A phenylalanine on a helix of beta-hydroxyacyl-ACP dehydratase, a fatty acid synthesis enzyme from Betaproteobacteria, is the landmark of this binding site. All three CDR loops of our starting nanobody touch it.

Target: MTRISFTFEADHPAFAGHFPGRPIVPGVQLLDRVEKIAEFECGPCELKVAKFLSPAGPGELLDLEYSVEDGLLSFEIRCGDRRIATGRFSSRTS

Starting nanobody: QVQLVESGGGLVQAGGSLRLSCTASGRLDDSYRVAWFRQAPGKEREFLATVYWSDGFSYYMDSVKGRFTISRDKGKNTVYLQMDSLKPEDTAVYYCTARSRARGLRDYWGQGTQVTVSS

Structure prediction before any mutation:
Amino acid sequence: MTRISFTFEADHPAFAGHFPGRPIVPGVQLLDRVEKIAEFECGPCELKVAKFLSPAGPGELLDLEYSVEDGLLSFEIRCGDRRIATGRFSSRTS
Amino acid sequence: QVQLVESGGGLVQAGGSLRLSCTASGRLDDSYRVAWFRQAPGKEREFLATVYWSDGFSYYMDSVKGRFTISRDKGKNTVYLQMDSLKPEDTAVYYCTARSRARGLRDYWGQGTQVTVSS
């Protein structure tokens, strides 16, 4: 089980058009970050499942917890006690 | 082939700061990530932080978040580790490493730079 932290800065291009006055991190941007990590852990991979549980905003410190077993990366993203997203990536190795 | 050279280590008092540099001999392309590790005497090598060359996405282990900042400067082909609020427990040899998705996950490592934090 590995735990790391990251943040989307308020000036990140993903926030433009993602809701004037209420910027949120698009779910695809959260998954892009996890996919980068999964590719370095397992090589090329594909998303098997994702659940988006609550929104994340600019500047919030996000904690990613993940584990890797036999080419499968399982993850959860939290902001403090708030669950943001969960899911799994699997290695494509073919 | 990428060769990495760390610099910026030294002796510093607790509470002080240092900035480490990691300069690559070949150009890093957008398939690379660069990370910092450290190894204290008698301990295993510890991952600290990573930055992606393409877009600057960075992440940190809990032990250093809030104190250490990783960044990269594409123009200088260099990655930095800014270390603030240093503690004696941060004493170690610091290594940078680069890995490319395109090259079969091979890690390239530098020779390390010593950081010593005195109480």

Structures and binding effects here are model predictions, so experiments might show something different. Numbering is sequential along each chain, not an antibody scheme. Each design mutates the template, meaning the best design so far.

## Design 1: R101P

Problem: The binder's Arg101, in CDR3, forms a salt bridge with target Glu39 and rests against Phe40. Does R101P improve or worsen predicted binding?

Solution: It worsens it. No reliable pose emerges, but proline probably lacks the reach and charge this spot favors.

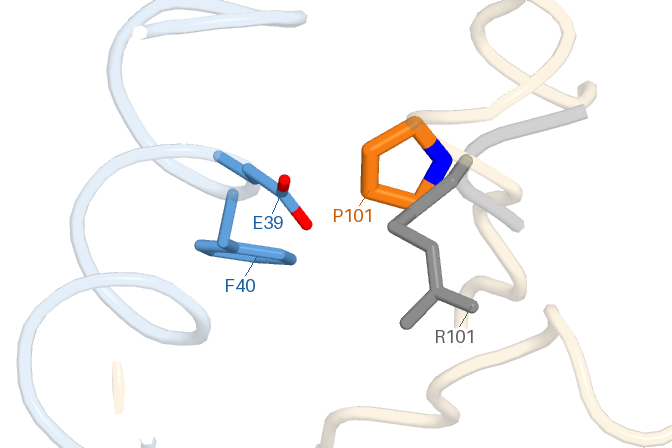
R101P beside target Glu39 and Phe40, with the old side chain gray, the new one orange and target residues blue. Each close-up shows one of several predicted models, with close polar atoms joined by dashes; the text goes by what most predictions agree on, which may be fewer bonds.

## Design 2: S31T+Y52F+F57Y

Problem: In CDR1, Ser31 grazes target Phe40. In CDR2, Tyr52 touches target Lys36 and Phe40, and Phe57 meets target Phe6 and Arg33. Is S31T+Y52F+F57Y expected to increase affinity?

Solution: No, a decrease is expected. The pose is uncertain, and this design cannot separate the three effects.

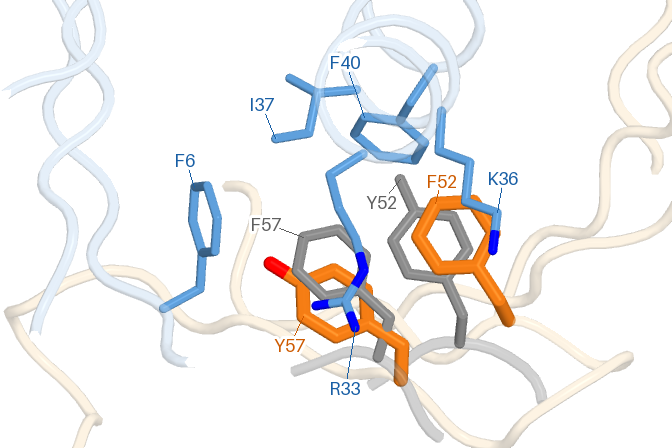
Y52F and F57Y with target Phe6, Arg33, Lys36, Ile37 and Phe40.

## Design 3: R33V+Y59V+L105F

Problem: Binder Arg33 (CDR1) leans on target Phe40, which Leu105 (CDR3) only brushes. Tyr59 (CDR2) covers target Ile4 and Ile37. How does R33V+Y59V+L105F change predicted affinity?

Solution: It falls sharply. Shortening two contact residues may cost packing, though no dependable pose confirms this.

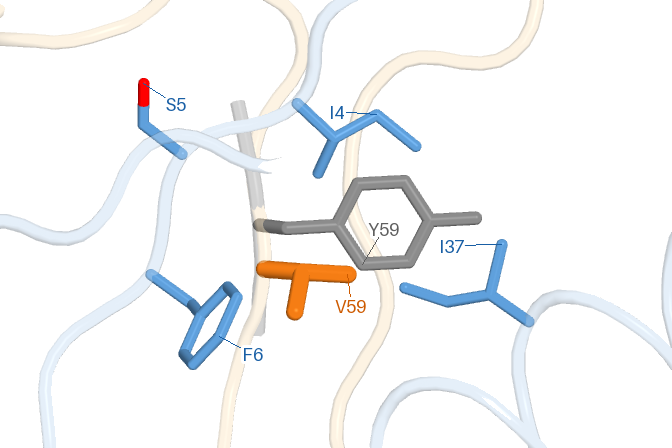
Y59V with target Ile4, Ser5, Phe6 and Ile37.

## Design 4: Y52G+F57W+Y59W

Problem: These three CDR2 rings span the target from Phe40 on the helix to Ile4 and Phe6 on a strand. Before we order Y52G+F57W+Y59W, is it predicted to hurt binding?

Solution: Yes, predicted binding suffers. The new contacts are unclear, but removing one ring and enlarging two could spoil the fit.

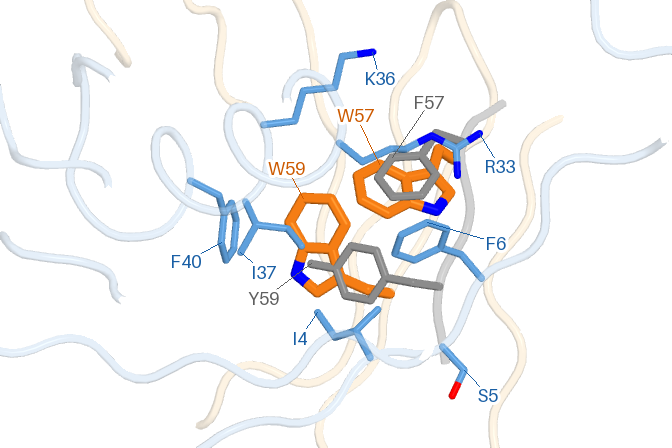
Y59W and F57W with target residues including Ile4, Phe6, Arg33 and Ile37.

## Design 5: R33S

Problem: Binder Arg33 lies against target Phe40. Does R33S improve or worsen modelled binding?

Solution: It worsens it, leaving no trustworthy pose. Serine is probably too short to cover the ring.

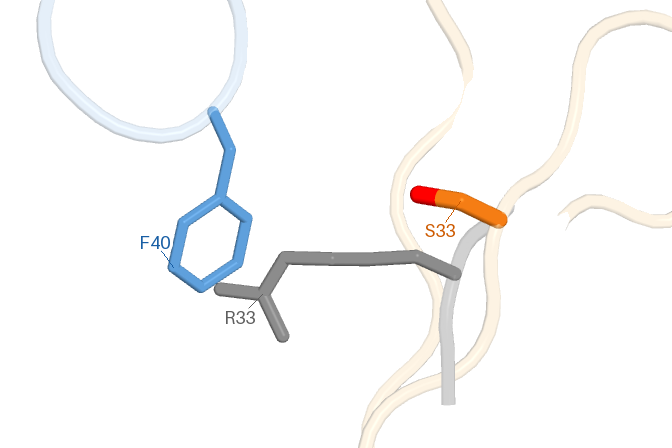
R33S beside target Phe40.

## Design 6: R33V

Problem: R33V puts a hydrophobic side chain at that same contact with target Phe40. Should we expect higher affinity?

Solution: No, we should expect lower. The geometry is unresolved, but hydrophobicity apparently cannot substitute for reach.

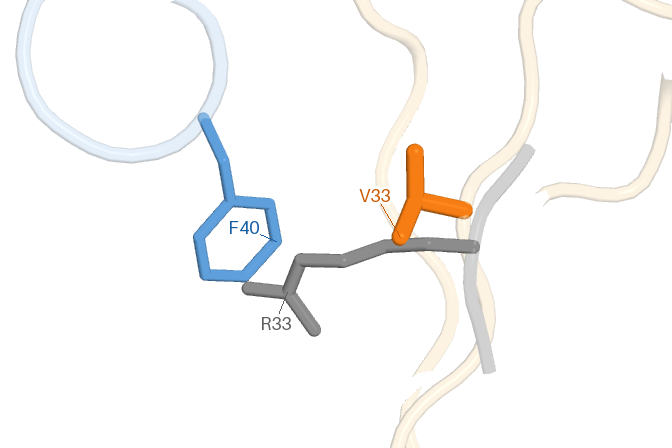
R33V beside target Phe40.

## Design 7: Y59I

Problem: Binder Tyr59 sits on target Ile4 and Ile37. What does Y59I do to predicted affinity?

Solution: It falls. The binder cannot be placed reliably, but a broad ring may span the two isoleucines better than a branched chain does.

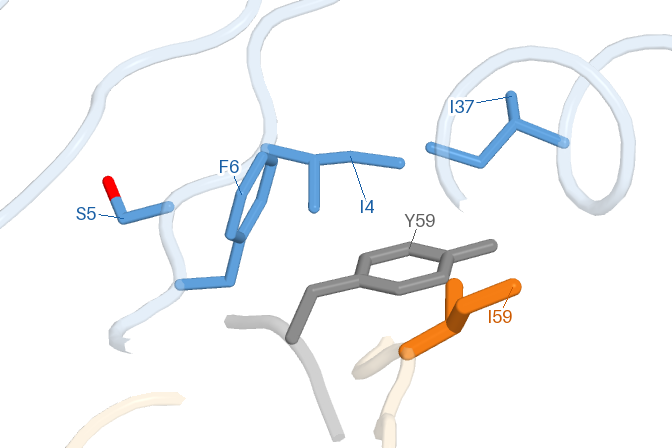
Y59I with target Ile4, Ser5, Phe6 and Ile37.

## Design 8: S58T

Problem: Ser58, in CDR2, skims target Ser5 and Phe6. Before S58T goes on the order sheet, does it hurt computed binding?

Solution: Yes, it does, and the pose is uncertain. Such faint contacts do not explain the loss.

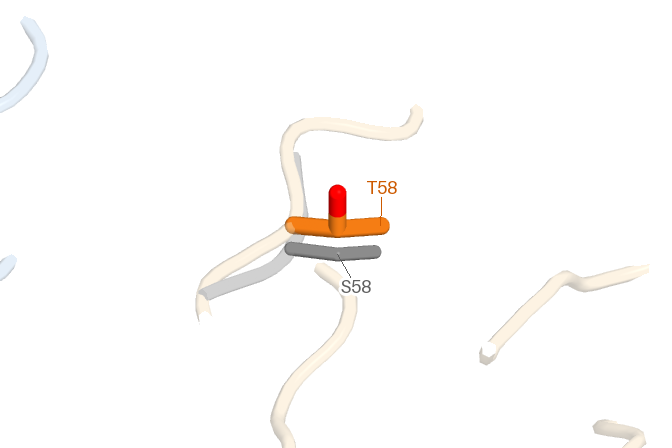
S58T, with no target residue close enough to draw.

## Design 9: R99Y

Problem: Arg99, in CDR3, presses against target Phe40 and hydrogen-bonds to its backbone. Does R99Y strengthen or weaken predicted binding?

Solution: It weakens it greatly, with no convincing pose. A rigid ring may not fit where a flexible, positive chain does.

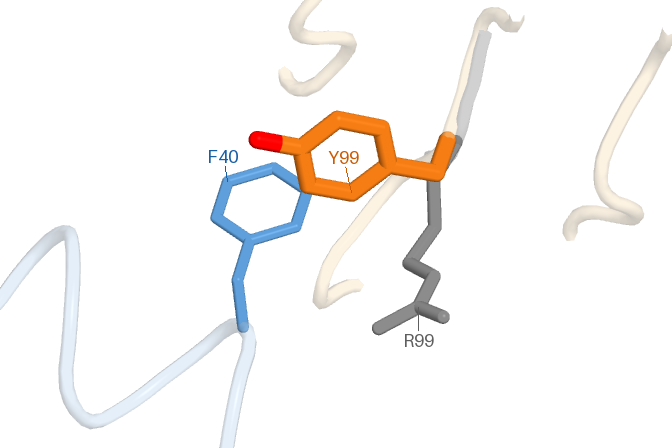
R99Y laid onto the template's pose, beside target Phe40.

## Design 10: R101Q

Problem: Binder Arg101 pairs with target Glu39 and touches Phe40. Is the polar, uncharged replacement R101Q expected to raise affinity?

Solution: No, a drop is expected. Its contacts are uncertain, but positive charge plausibly suits this acidic end of the target helix.

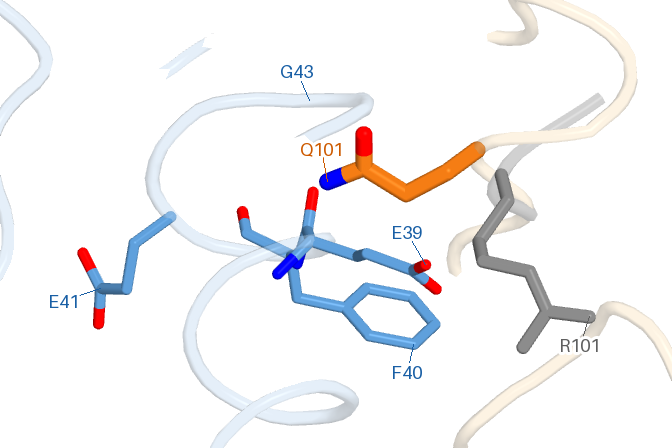
R101Q laid onto the template's pose, with target Glu39, Phe40, Glu41 and Gly43.

## Design 11: S31F+D55F+F57W

Problem: Asp55, in CDR2, forms a salt bridge with target Lys36 while sitting near the like-charged target Asp32. Binder Ser31 brushes target Phe40, and binder Phe57 contacts target Phe6 and Arg33. How does predicted affinity respond to S31F+D55F+F57W?

Solution: It falls steeply. Without a reliable pose, the forfeited salt bridge and the added bulk both remain suspects.

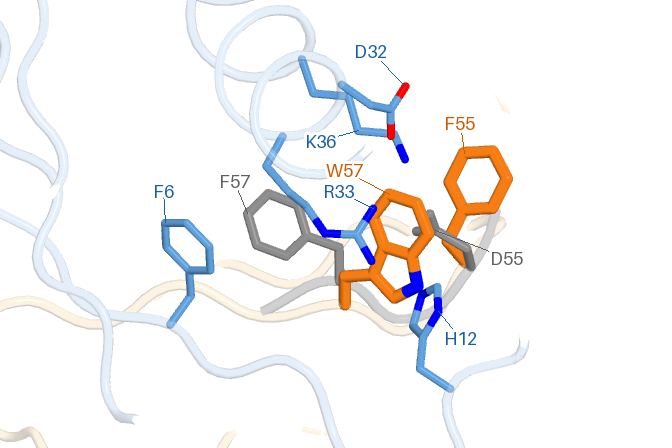
F57W and D55F laid onto the template's pose, with target Phe6, His12, Asp32, Arg33 and Lys36.

## Design 12: Y52F

Problem: Binder Tyr52 nestles against target Lys36 and Phe40, hydrogen-bonding to the Lys36 backbone. Before we order Y52F alone, is it predicted to hurt binding?

Solution: No, it is predicted to help, and this becomes the template. Phe52 loses the hydrogen bond but keeps both packing contacts. Perhaps that bond does not repay the cost of pulling a hydroxyl out of water.

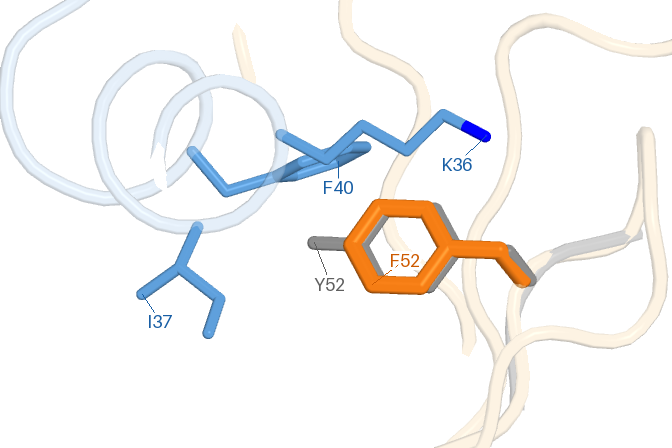
Y52F with target Lys36, Ile37 and Phe40.

## Design 13: F57Y

Problem: Binder Phe57 lies against target Phe6 and Arg33. Does adding a hydroxyl with F57Y improve or worsen modelled binding?

Solution: It worsens it considerably. No clear pose results, but the spot may be too snug or nonpolar for a hydroxyl. That could also explain Design 2, which loses despite carrying Y52F.

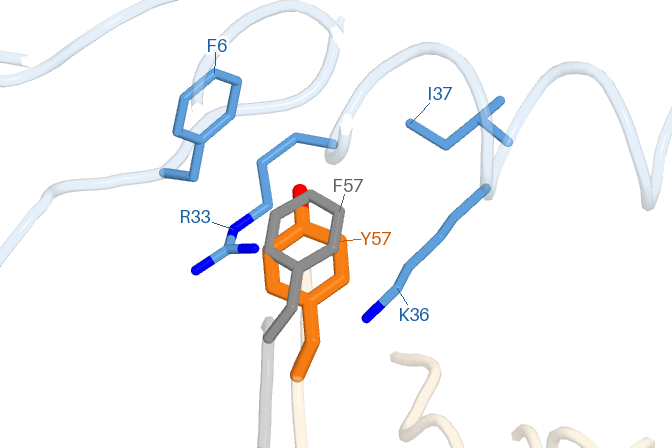
F57Y with target Phe6, Arg33, Lys36 and Ile37.

## Design 14: R33F

Problem: R33F offers target Phe40 an aromatic neighbor in place of binder Arg33. Is affinity expected to increase?

Solution: No, it is expected to decrease. Binder Phe33 and framework Phe47 both touch Phe40, but the pose shifts. Binder Phe52 leaves that ring, and framework Tyr60 loses its backbone hydrogen bond to target Ser5. These losses probably outweigh the gains, which include separating binder Asp62 from target Asp63.

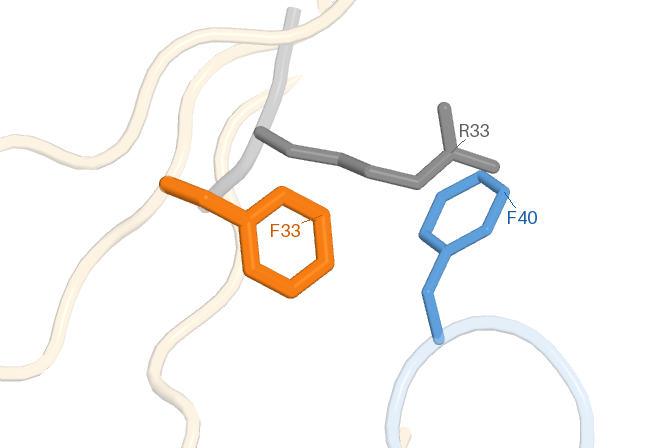
R33F beside target Phe40.

## Design 15: R33K

Problem: R33K replaces binder Arg33, against target Phe40, with another long, positive residue. What happens to predicted affinity?

Solution: It rises substantially, and R33K joins Y52F in the template. Lys33 still rests on Phe40, so the contacts alone do not explain the gain. Its slimmer tip may fit more easily.

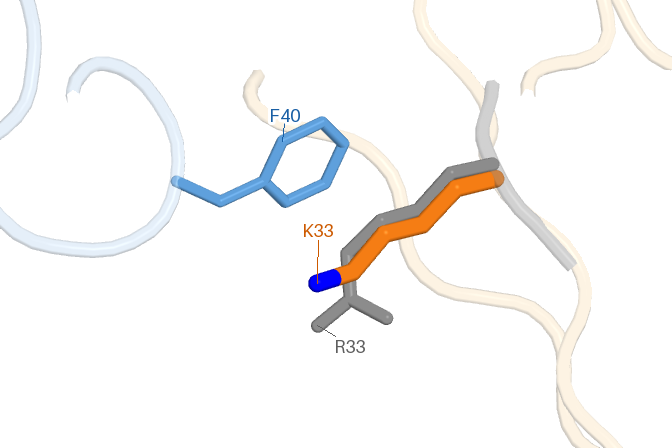
R33K beside target Phe40.

## Design 16: R101Y

Problem: Binder Arg101 still pairs with target Glu39 and contacts Phe40. Before ordering R101Y, should we expect it to hurt binding?

Solution: Yes, predicted binding suffers badly. Tyr101 keeps the Phe40 contact but loses the salt bridge, and binder Phe57 loses a contact with target Ile37. Binder Asp55 gains a salt bridge to target Arg33, and binder Leu105 settles against Phe40, but these apparently cannot make up for the arginine.

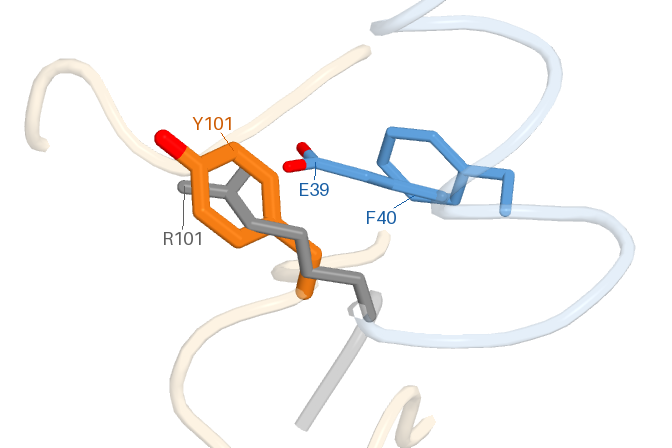
R101Y with target Glu39 and Phe40.

## Design 17: S58A+R99K+S100T

Problem: Binder Ser58 grazes target Ser5 and Phe6. In CDR3, Arg99 now only leans on target Phe40, while Ser100 brushes it. Does S58A+R99K+S100T improve or worsen predicted binding?

Solution: It improves it, and all three mutations are kept. Each new residue touches what its predecessor did, while binder Arg101 gains a hydrogen bond to the Phe40 backbone. CDR3 may settle better, but no single mutation can take the credit.

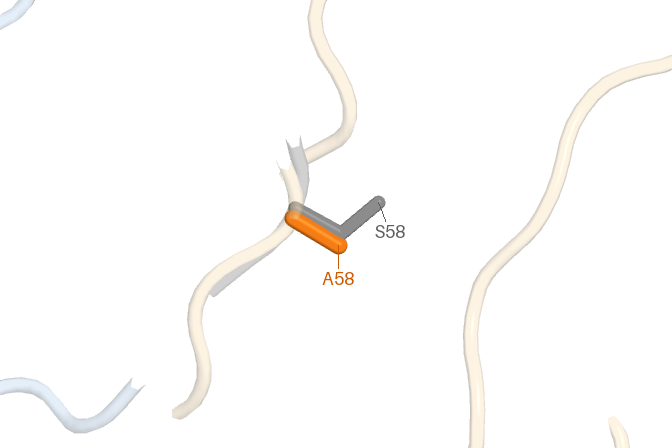
S58A, with no target residue close enough to draw.

## What this target wants

The best design is Design 17, which carries R33K+Y52F+S58A+R99K+S100T. It is predicted to bind far better than the start, with a confidently modelled interface.

Final nanobody: QVQLVESGGGLVQAGGSLRLSCTASGRLDDSYKVAWFRQAPGKEREFLATVFWSDGFAYYMDSVKGRFTISRDKGKNTVYLQMDSLKPEDTAVYYCTAKTRARGLRDYWGQGTQVTVSS

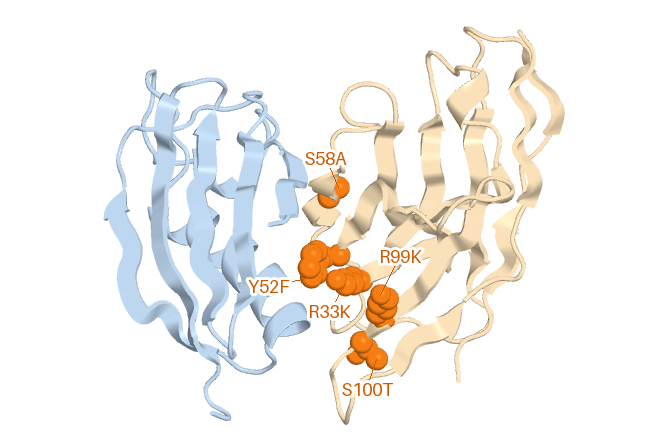
The final complex, with the target pale blue, the binder pale orange and mutated side chains as orange spheres.

The predictions favor surrounding target Phe40 with lysine at binder position 33, phenylalanine at 52 and a long, positive chain at 99. They also favor arginine at 101, which ends up hydrogen-bonded to the backbone of target Glu39 and Phe40.

Binder Phe57 and Tyr59 cover the hydrophobic patch of target Ile4, Phe6 and Ile37. Polar contacts complete the modelled interface: binder Ser54 and Asp55 hold target Lys36, while framework Tyr60 and Lys65 pair with the target's Ser5 backbone and Asp63, respectively.

In the binder, the predictions disfavor short side chains at 33, aromatic rings at 33, 99 or 101, and uncharged replacements for Arg101. They also argue against tyrosine at 57, threonine at 58 and isoleucine at 59. On this site, they favor conservative changes that preserve the existing packing and charge.